Engineer: The target is a DUF1934-containing protein from Fructilactobacillus florum: MIEKNATIPVQVKLTTTVTQQGDTTTHHFVETGQLGQIQGTWYLRFQETTGHQTVPVSFRFDNQKQVRLLRNGENRLNFLFRDQAETENQYRTPFGLVKLQLKTQALHLDFDVEAAVGAFEVCYQLRQGGDPVGDYQIKLQFNS

The starting binder is a nanobody: EVQLVESGGGLVQAGGSLRLSCVASGIDVEDYILAWYRQPPGNERDWVATILDDDTNYADSVKGRFTVSRDNAKNTLYLQMNSLEPEDTATYYCWDFLSKIWGQGTLVTVSS

Predicted starting complex, target first:
Amino acid sequence: MIEKNATIPVQVKLTTTVTQQGDTTTHHFVETGQLGQIQGTWYLRFQETTGHQTVPVSFRFDNQKQVRLLRNGENRLNFLFRDQAETENQYRTPFGLVKLQLKTQALHLDFDVEAAVGAFEVCYQLRQGGDPVGDYQIKLQFNS
Amino acid sequence: EVQLVESGGGLVQAGGSLRLSCVASGIDVEDYILAWYRQPPGNERDWVATILDDDTNYADSVKGRFTVSRDNAKNTLYLQMNSLEPEDTATYYCWDFLSKIWGQGTLVTVSS
Repeated sequence: MIEKNATIPVQVKLTTTVTQQGDTTTHHFVETGQLGQIQGTWYLRFQETTGHQTVPVSFRFDNQKQVRLLRNGENRLNFLFRDQAETENQYRTPFGLVKLQLKTQALHLDFDVEAAVGAFEVCYQLRQGGDPVGDYQIKLQFNS
Repeated sequence: EVQLVESGGGLVQAGGSLRLSCVASGIDVEDYILAWYRQPPGNERDWVATILDDDTNYADSVKGRFTVSRDNAKNTLYLQMNSLEPEDTATYYCWDFLSKIWGQGTLVTVSS
């Protein structure tokens, strides 16, 4: 059991898949992260390492049907995934703020707080101004 | 090394307002999960608010009266407290999720 305001180290396995115009690209990351809670809300924080860059990533697990992703790289993503919903989200680039419509197609969260083990999967689509941007999948696994 | 320094506490009458500051070093307030807690005299620390990017969450007892904000250029987290009540009397702390570091605290006393 994780105490109030305590965090523990976990191994994080992240797989991201992007499909645009028939082309599919997949990335895999294995990192060490910190899992903990603030007033009953669970957070996972880690760094993605890709070549020359390290990007902070935070997941907030609101409940079984709602998860927030913040990825603070050169481009900043702040995405709310809400099962069976479309949300308006922001994507900040060096050239300006882009507003995106995010449609969550499937969301699964399986989190055992006592074991500090979990899995999160989401499939979603992005649109900009009504125009399709792509189809995306995130698979996240963590264990202590 | 992460360091958090709170300031802005003081004595204020009920119904008044006060703004607390938490100056950070060793982290960027823009990129981190940060929180405000308070410890009433003789009691445990209670959660007040959390901020992640632009998303804020508040304890029910302070919703509508307290607002968290950031000034990234000054690397400072703020807690604007309005409509203060005697029950808000406490030492207020900022806290960083990743480093688990607490500030030293700043005392707020609300008189009736």

How does it sit?

Analyst: Every structure and binding verdict here comes from computation, not experiment. Numbering is sequential, rather than by antibody convention.

The binder lies mainly across the target's strands. CDR1's Glu30 and Asp31 form salt bridges with target Arg76, and CDR2's Asp55 with target Arg60 and Arg68. CDR3's Phe97 rests against target Thr7, Gly36, Ile38, Tyr43 and Arg45.

Engineer: Is the mutant with p.Ile33Val and p.Phe97Leu a better binder?

Analyst: No, it is predicted to be far poorer. Binder Val33 still touches target Tyr43, but the smaller residue 97 loses target Arg45. Reduced packing may be responsible, though neither mutation is isolated.

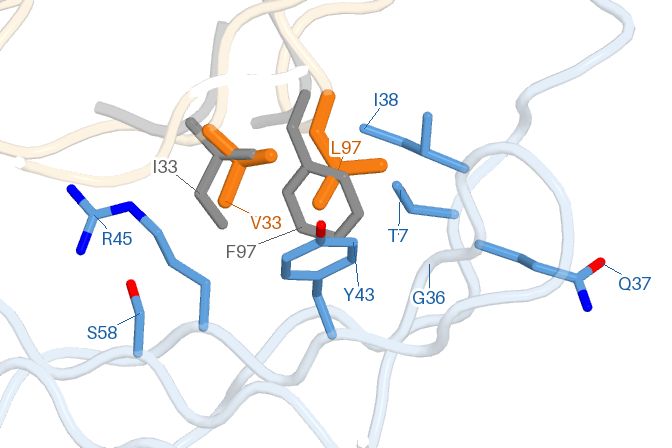
p.Phe97Leu and p.Ile33Val near target Ile38, Tyr43 and Arg45, with old side chains gray, new ones orange and target residues blue. Only one of the repeated predictions is pictured each time, with dashes for its possible hydrogen bonds; the text counts only contacts that most of the models share.

Engineer: What do p.Asp31His, p.Tyr32Asp and p.Phe97Val do to affinity?

Analyst: They sharply reduce predicted affinity. They remove the acid facing target Arg76 and a broadly packed ring, but no reliable pose shows what replaces those contacts.

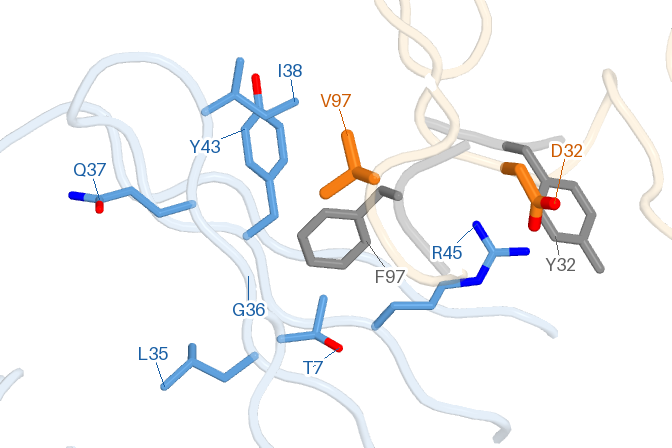
p.Phe97Val and p.Tyr32Asp near target Ile38, Tyr43 and Arg45.

Engineer: Explain what p.Asp31Ala, p.Asp55Gln and p.Lys100Leu do to binding.

Analyst: They severely impair modelled binding. The pose is uncertain, but these side chains cannot keep the salt bridges to target Arg76, Arg60 and Arg68, and the lysine that hydrogen-bonds to target Thr7 is gone.

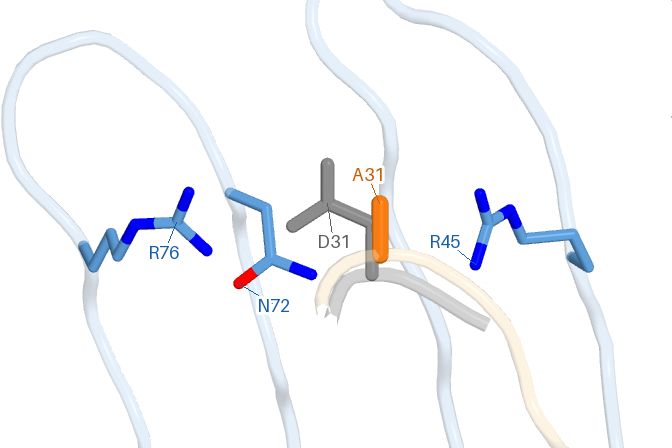
p.Asp31Ala, laid onto the earlier pose, near target Arg45, Asn72 and Arg76.

Engineer: Tell me whether p.Tyr32Ser gains or loses affinity.

Analyst: It gains predicted affinity and becomes the baseline. Both versions of this CDR1 residue only graze target Arg45. Binder Trp102 newly meets target Asn5, but the contacts offer no clear explanation.

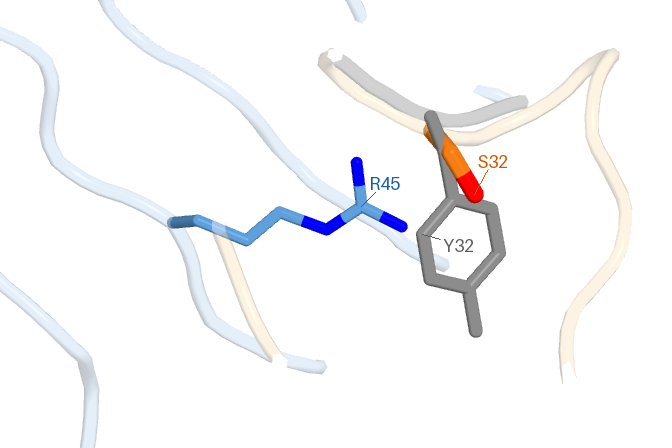
p.Tyr32Ser beside target Arg45.

Engineer: Is p.Asp55Asn going to bind worse?

Analyst: No, about equally in the prediction, so Asp55 stays. The neutral amide loses the salt bridges to target Arg60 and Arg68, but a hydrogen bond to target Asn78 may compensate.

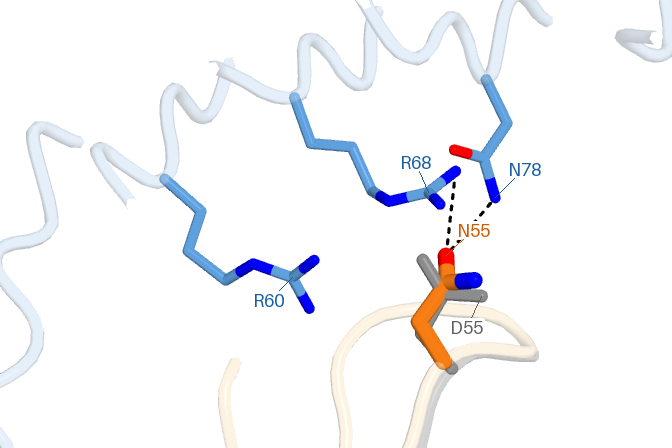
p.Asp55Asn near target Arg60, Arg68 and Asn78.

Engineer: Do p.Glu30Asp, p.Asp31Asn and p.Asp55Gly make a stronger binder?

Analyst: No, a weaker one is predicted. Binder Asp30 still pairs with target Arg76, but positions 31 and 55 lose their salt bridges. Binder Asp54 picks up target Arg68, apparently too little to offset removing acids from this basic surface.

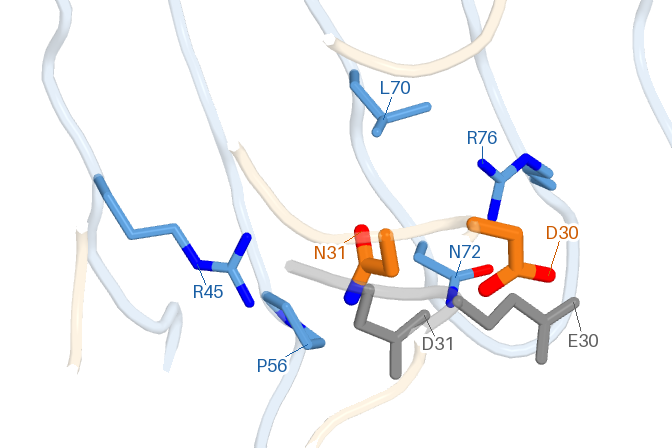
p.Asp31Asn and p.Glu30Asp near target Arg45, Asn72 and Arg76.

Engineer: Does the mutant with p.Thr50Met and p.Asn57Gln beat the baseline?

Analyst: No, its computed binding is far poorer. In CDR2, Met50 keeps target Ile38 and adds Tyr43, while residue 57 remains marginal. Hydrogen bonds to target Asn72 and Asn5 disappear elsewhere, suggesting that the longer side chains shift the fit.

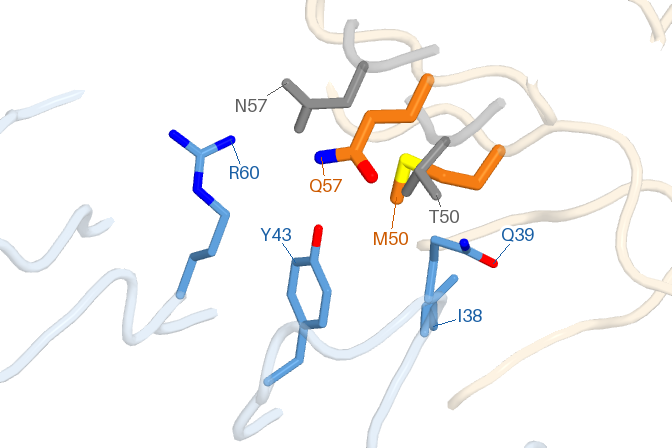
p.Thr50Met and p.Asn57Gln near target Ile38, Gln39, Tyr43 and Arg60.

Engineer: What happens to affinity with p.Glu30Tyr and p.Ile33Trp?

Analyst: It is expected to fall. Binder Trp33 reaches target Thr7 and Arg45 as well as Tyr43, but neutral Tyr30 forfeits the salt bridge to target Arg76. Lost charge or added bulk could be responsible.

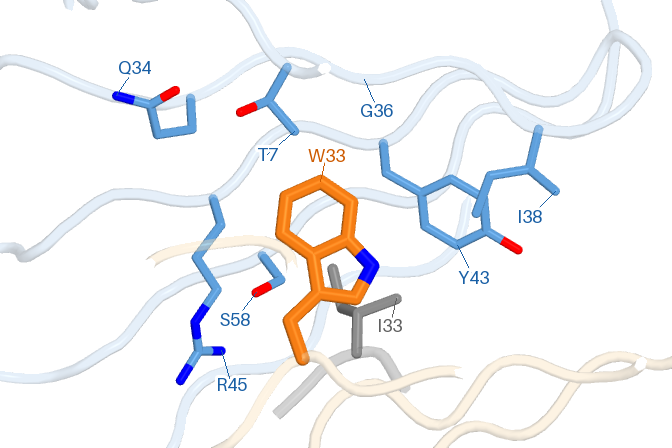
p.Ile33Trp near target Thr7, Tyr43 and Arg45.

Engineer: Explain the effect of p.Asp31Gly, p.Ile33Pro and p.Leu98Arg.

Analyst: They greatly impair predicted binding. Without a dependable pose, reasons are tentative: glycine removes an acid, proline may distort CDR1, and arginine could repel target Arg45, which the leucine normally touches.

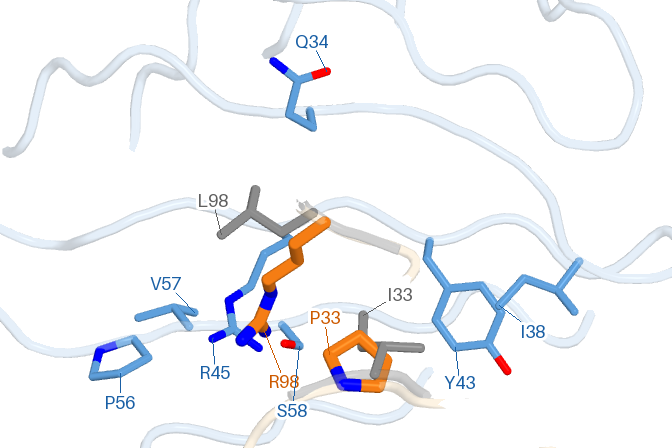
p.Leu98Arg and p.Ile33Pro, laid onto the earlier pose, near target Gln34, Tyr43 and Arg45.

Engineer: Does p.Leu52Phe gain or lose affinity?

Analyst: Neither; computed affinity is about unchanged, so the baseline stands. This CDR2 leucine touches only target Leu70, while the ring adds target Tyr43, Ser58, Arg60 and Arg68. There seems to be room, but more contact alone brings no gain.

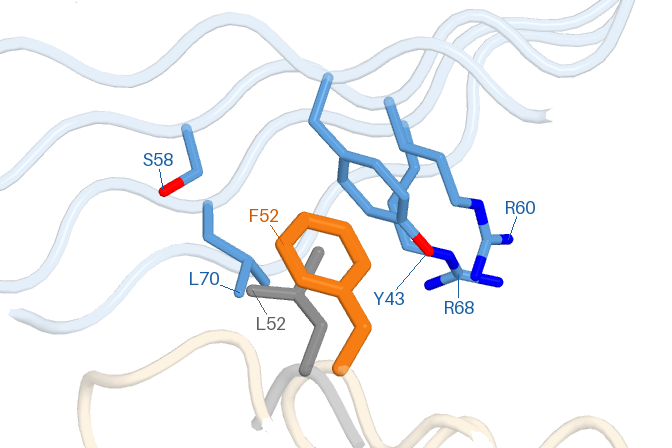
p.Leu52Phe near target Tyr43, Arg60, Arg68 and Leu70.

Engineer: Will the mutant with p.Phe97Leu and p.Leu98Phe bind worse?

Analyst: No, it is predicted to bind better, and both mutations join the baseline. Binder Leu97 retains target Gly36, Ile38 and Tyr43. Binder Phe98 keeps target Gln34 and Arg45 and spreads onto Thr7, Leu35, Gly36, Tyr43 and Leu44. A flat ring may cover these strands better from position 98, whereas the earlier Leu97 mutant has a ring at neither position.

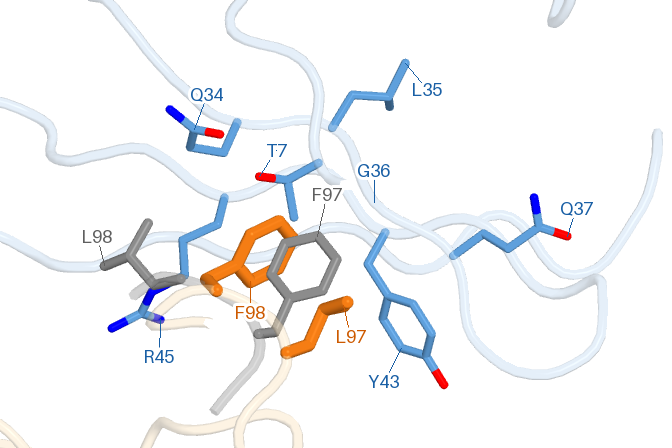
p.Phe97Leu and p.Leu98Phe near target Gln34, Tyr43 and Arg45.

Engineer: Is p.Asp54Glu a stronger binder?

Analyst: No, it is modelled to bind about as well and is not kept. Neither acid makes a lasting target contact from this CDR2 position here.

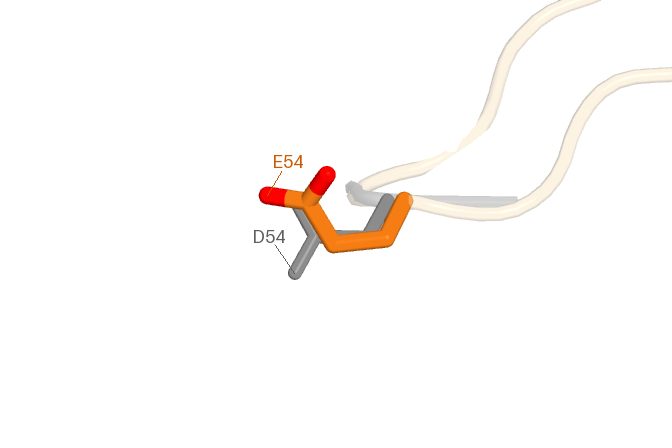
p.Asp54Glu, with no target residue close enough to draw.

Engineer: Is p.Ile33Val better than the baseline?

Analyst: No, the predictions are on par, so Ile33 stays. Both branched side chains touch target Tyr43, so the extra carbon looks dispensable here.

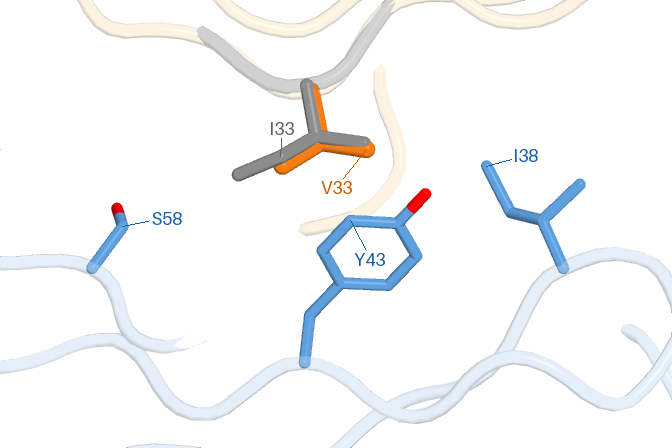
p.Ile33Val near target Ile38, Tyr43 and Ser58.

Engineer: What do p.Glu30Leu, p.Ala35Gly and p.Phe98Gln do to affinity?

Analyst: They greatly reduce predicted affinity. Binder Leu30 loses salt bridges to target Arg76 and Arg92, Gly35 loses a faint touch on target Ile38, and Gln98 keeps only target Arg45. Lost charge and aromatic packing may both contribute.

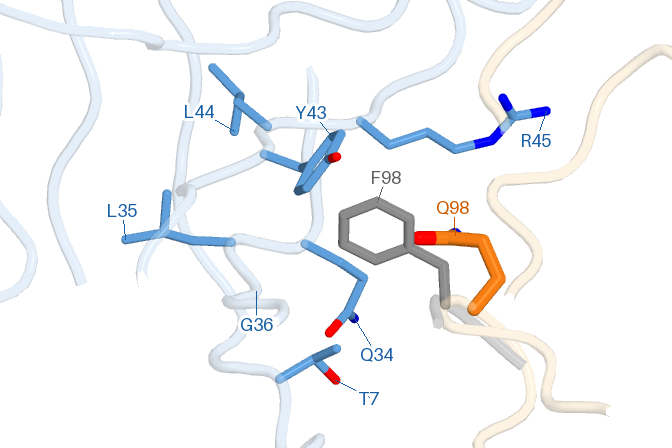
p.Phe98Gln near target Gln34, Tyr43 and Arg45.

Engineer: Explain how p.Ile33Val, p.Asp53Gly and p.Lys100Arg affect binding.

Analyst: They leave modelled binding about unchanged and are not kept. Binder Val33 and Arg100 maintain contact with target Tyr43 and Thr7, respectively. Binder Gly53 surrenders a salt bridge to target Arg76 and a hydrogen bond to Asn78, suggesting that this acid is not essential.

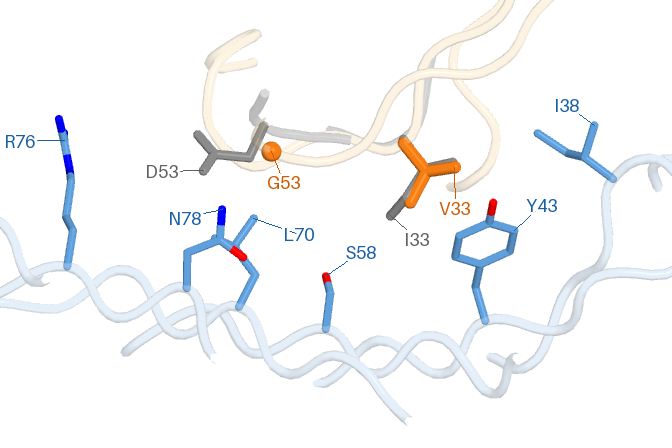
p.Asp53Gly and p.Ile33Val near target Tyr43, Leu70, Arg76 and Asn78.

Engineer: Tell me whether the mutant with p.Leu52Phe, p.Asp53Thr and p.Asn57Glu gains or loses affinity.

Analyst: It gains predicted affinity and becomes the baseline. Binder Phe52 again broadens its packing, and Thr53 gives up the salt bridge to target Arg76 while hydrogen-bonding to target Arg68. Binder position 57, previously unengaged, now pairs with target Arg60 and hydrogen-bonds to Thr41. Binder Asp54 also engages target Arg68 and Asn78. Since the ring alone makes little difference on an earlier baseline, this polar network plausibly helps, but no single mutation can take the credit.

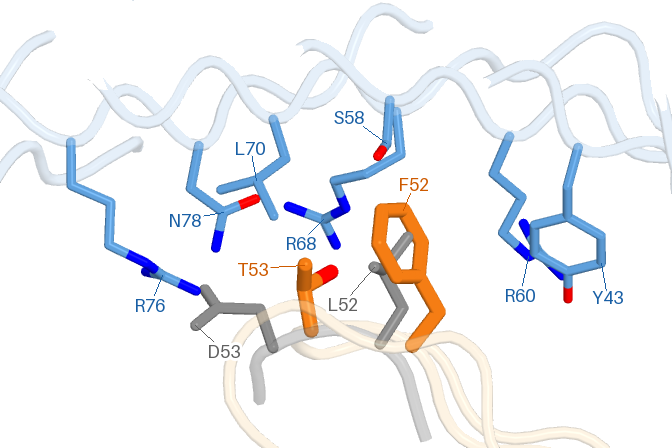
p.Leu52Phe and p.Asp53Thr near target Arg60, Arg68, Leu70 and Asn78.

Engineer: Where does that leave the design?

Analyst: The overall best carries p.Tyr32Ser, p.Leu52Phe, p.Asp53Thr, p.Asn57Glu, p.Phe97Leu and p.Leu98Phe. Its interface is confidently modelled, and it is predicted to bind far better than the start: EVQLVESGGGLVQAGGSLRLSCVASGIDVEDSILAWYRQPPGNERDWVATIFTDDTEYADSVKGRFTVSRDNAKNTLYLQMNSLEPEDTATYYCWDLFSKIWGQGTLVTVSS

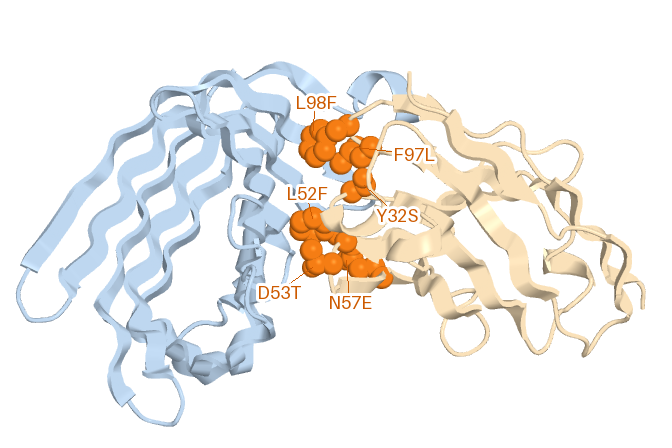
The final complex, with the target pale blue, the binder pale orange and changed side chains as orange spheres.

Engineer: What does this target want from a binder?

Analyst: The predictions favor acids facing its arginines: binder Glu30 and Asp31 at target Arg76, and binder Asp54, Asp55 and Glu57 around target Arg60 and Arg68, although Asn55 is tolerated. They also favor hydrophobic cover over target Ile38, Tyr43 and Arg45, best supplied here by binder Leu97 with Phe98. Elsewhere on the binder, serine is preferred to tyrosine at 32, isoleucine or valine suits 33, and Phe52 fits alongside Thr53 and Glu57.

They disfavor combinations that strip CDR1's acids, leave neither 97 nor 98 aromatic, put tryptophan or proline at 33, or pair Met50 with Gln57. Those warnings come from grouped mutations, so individual blame remains uncertain.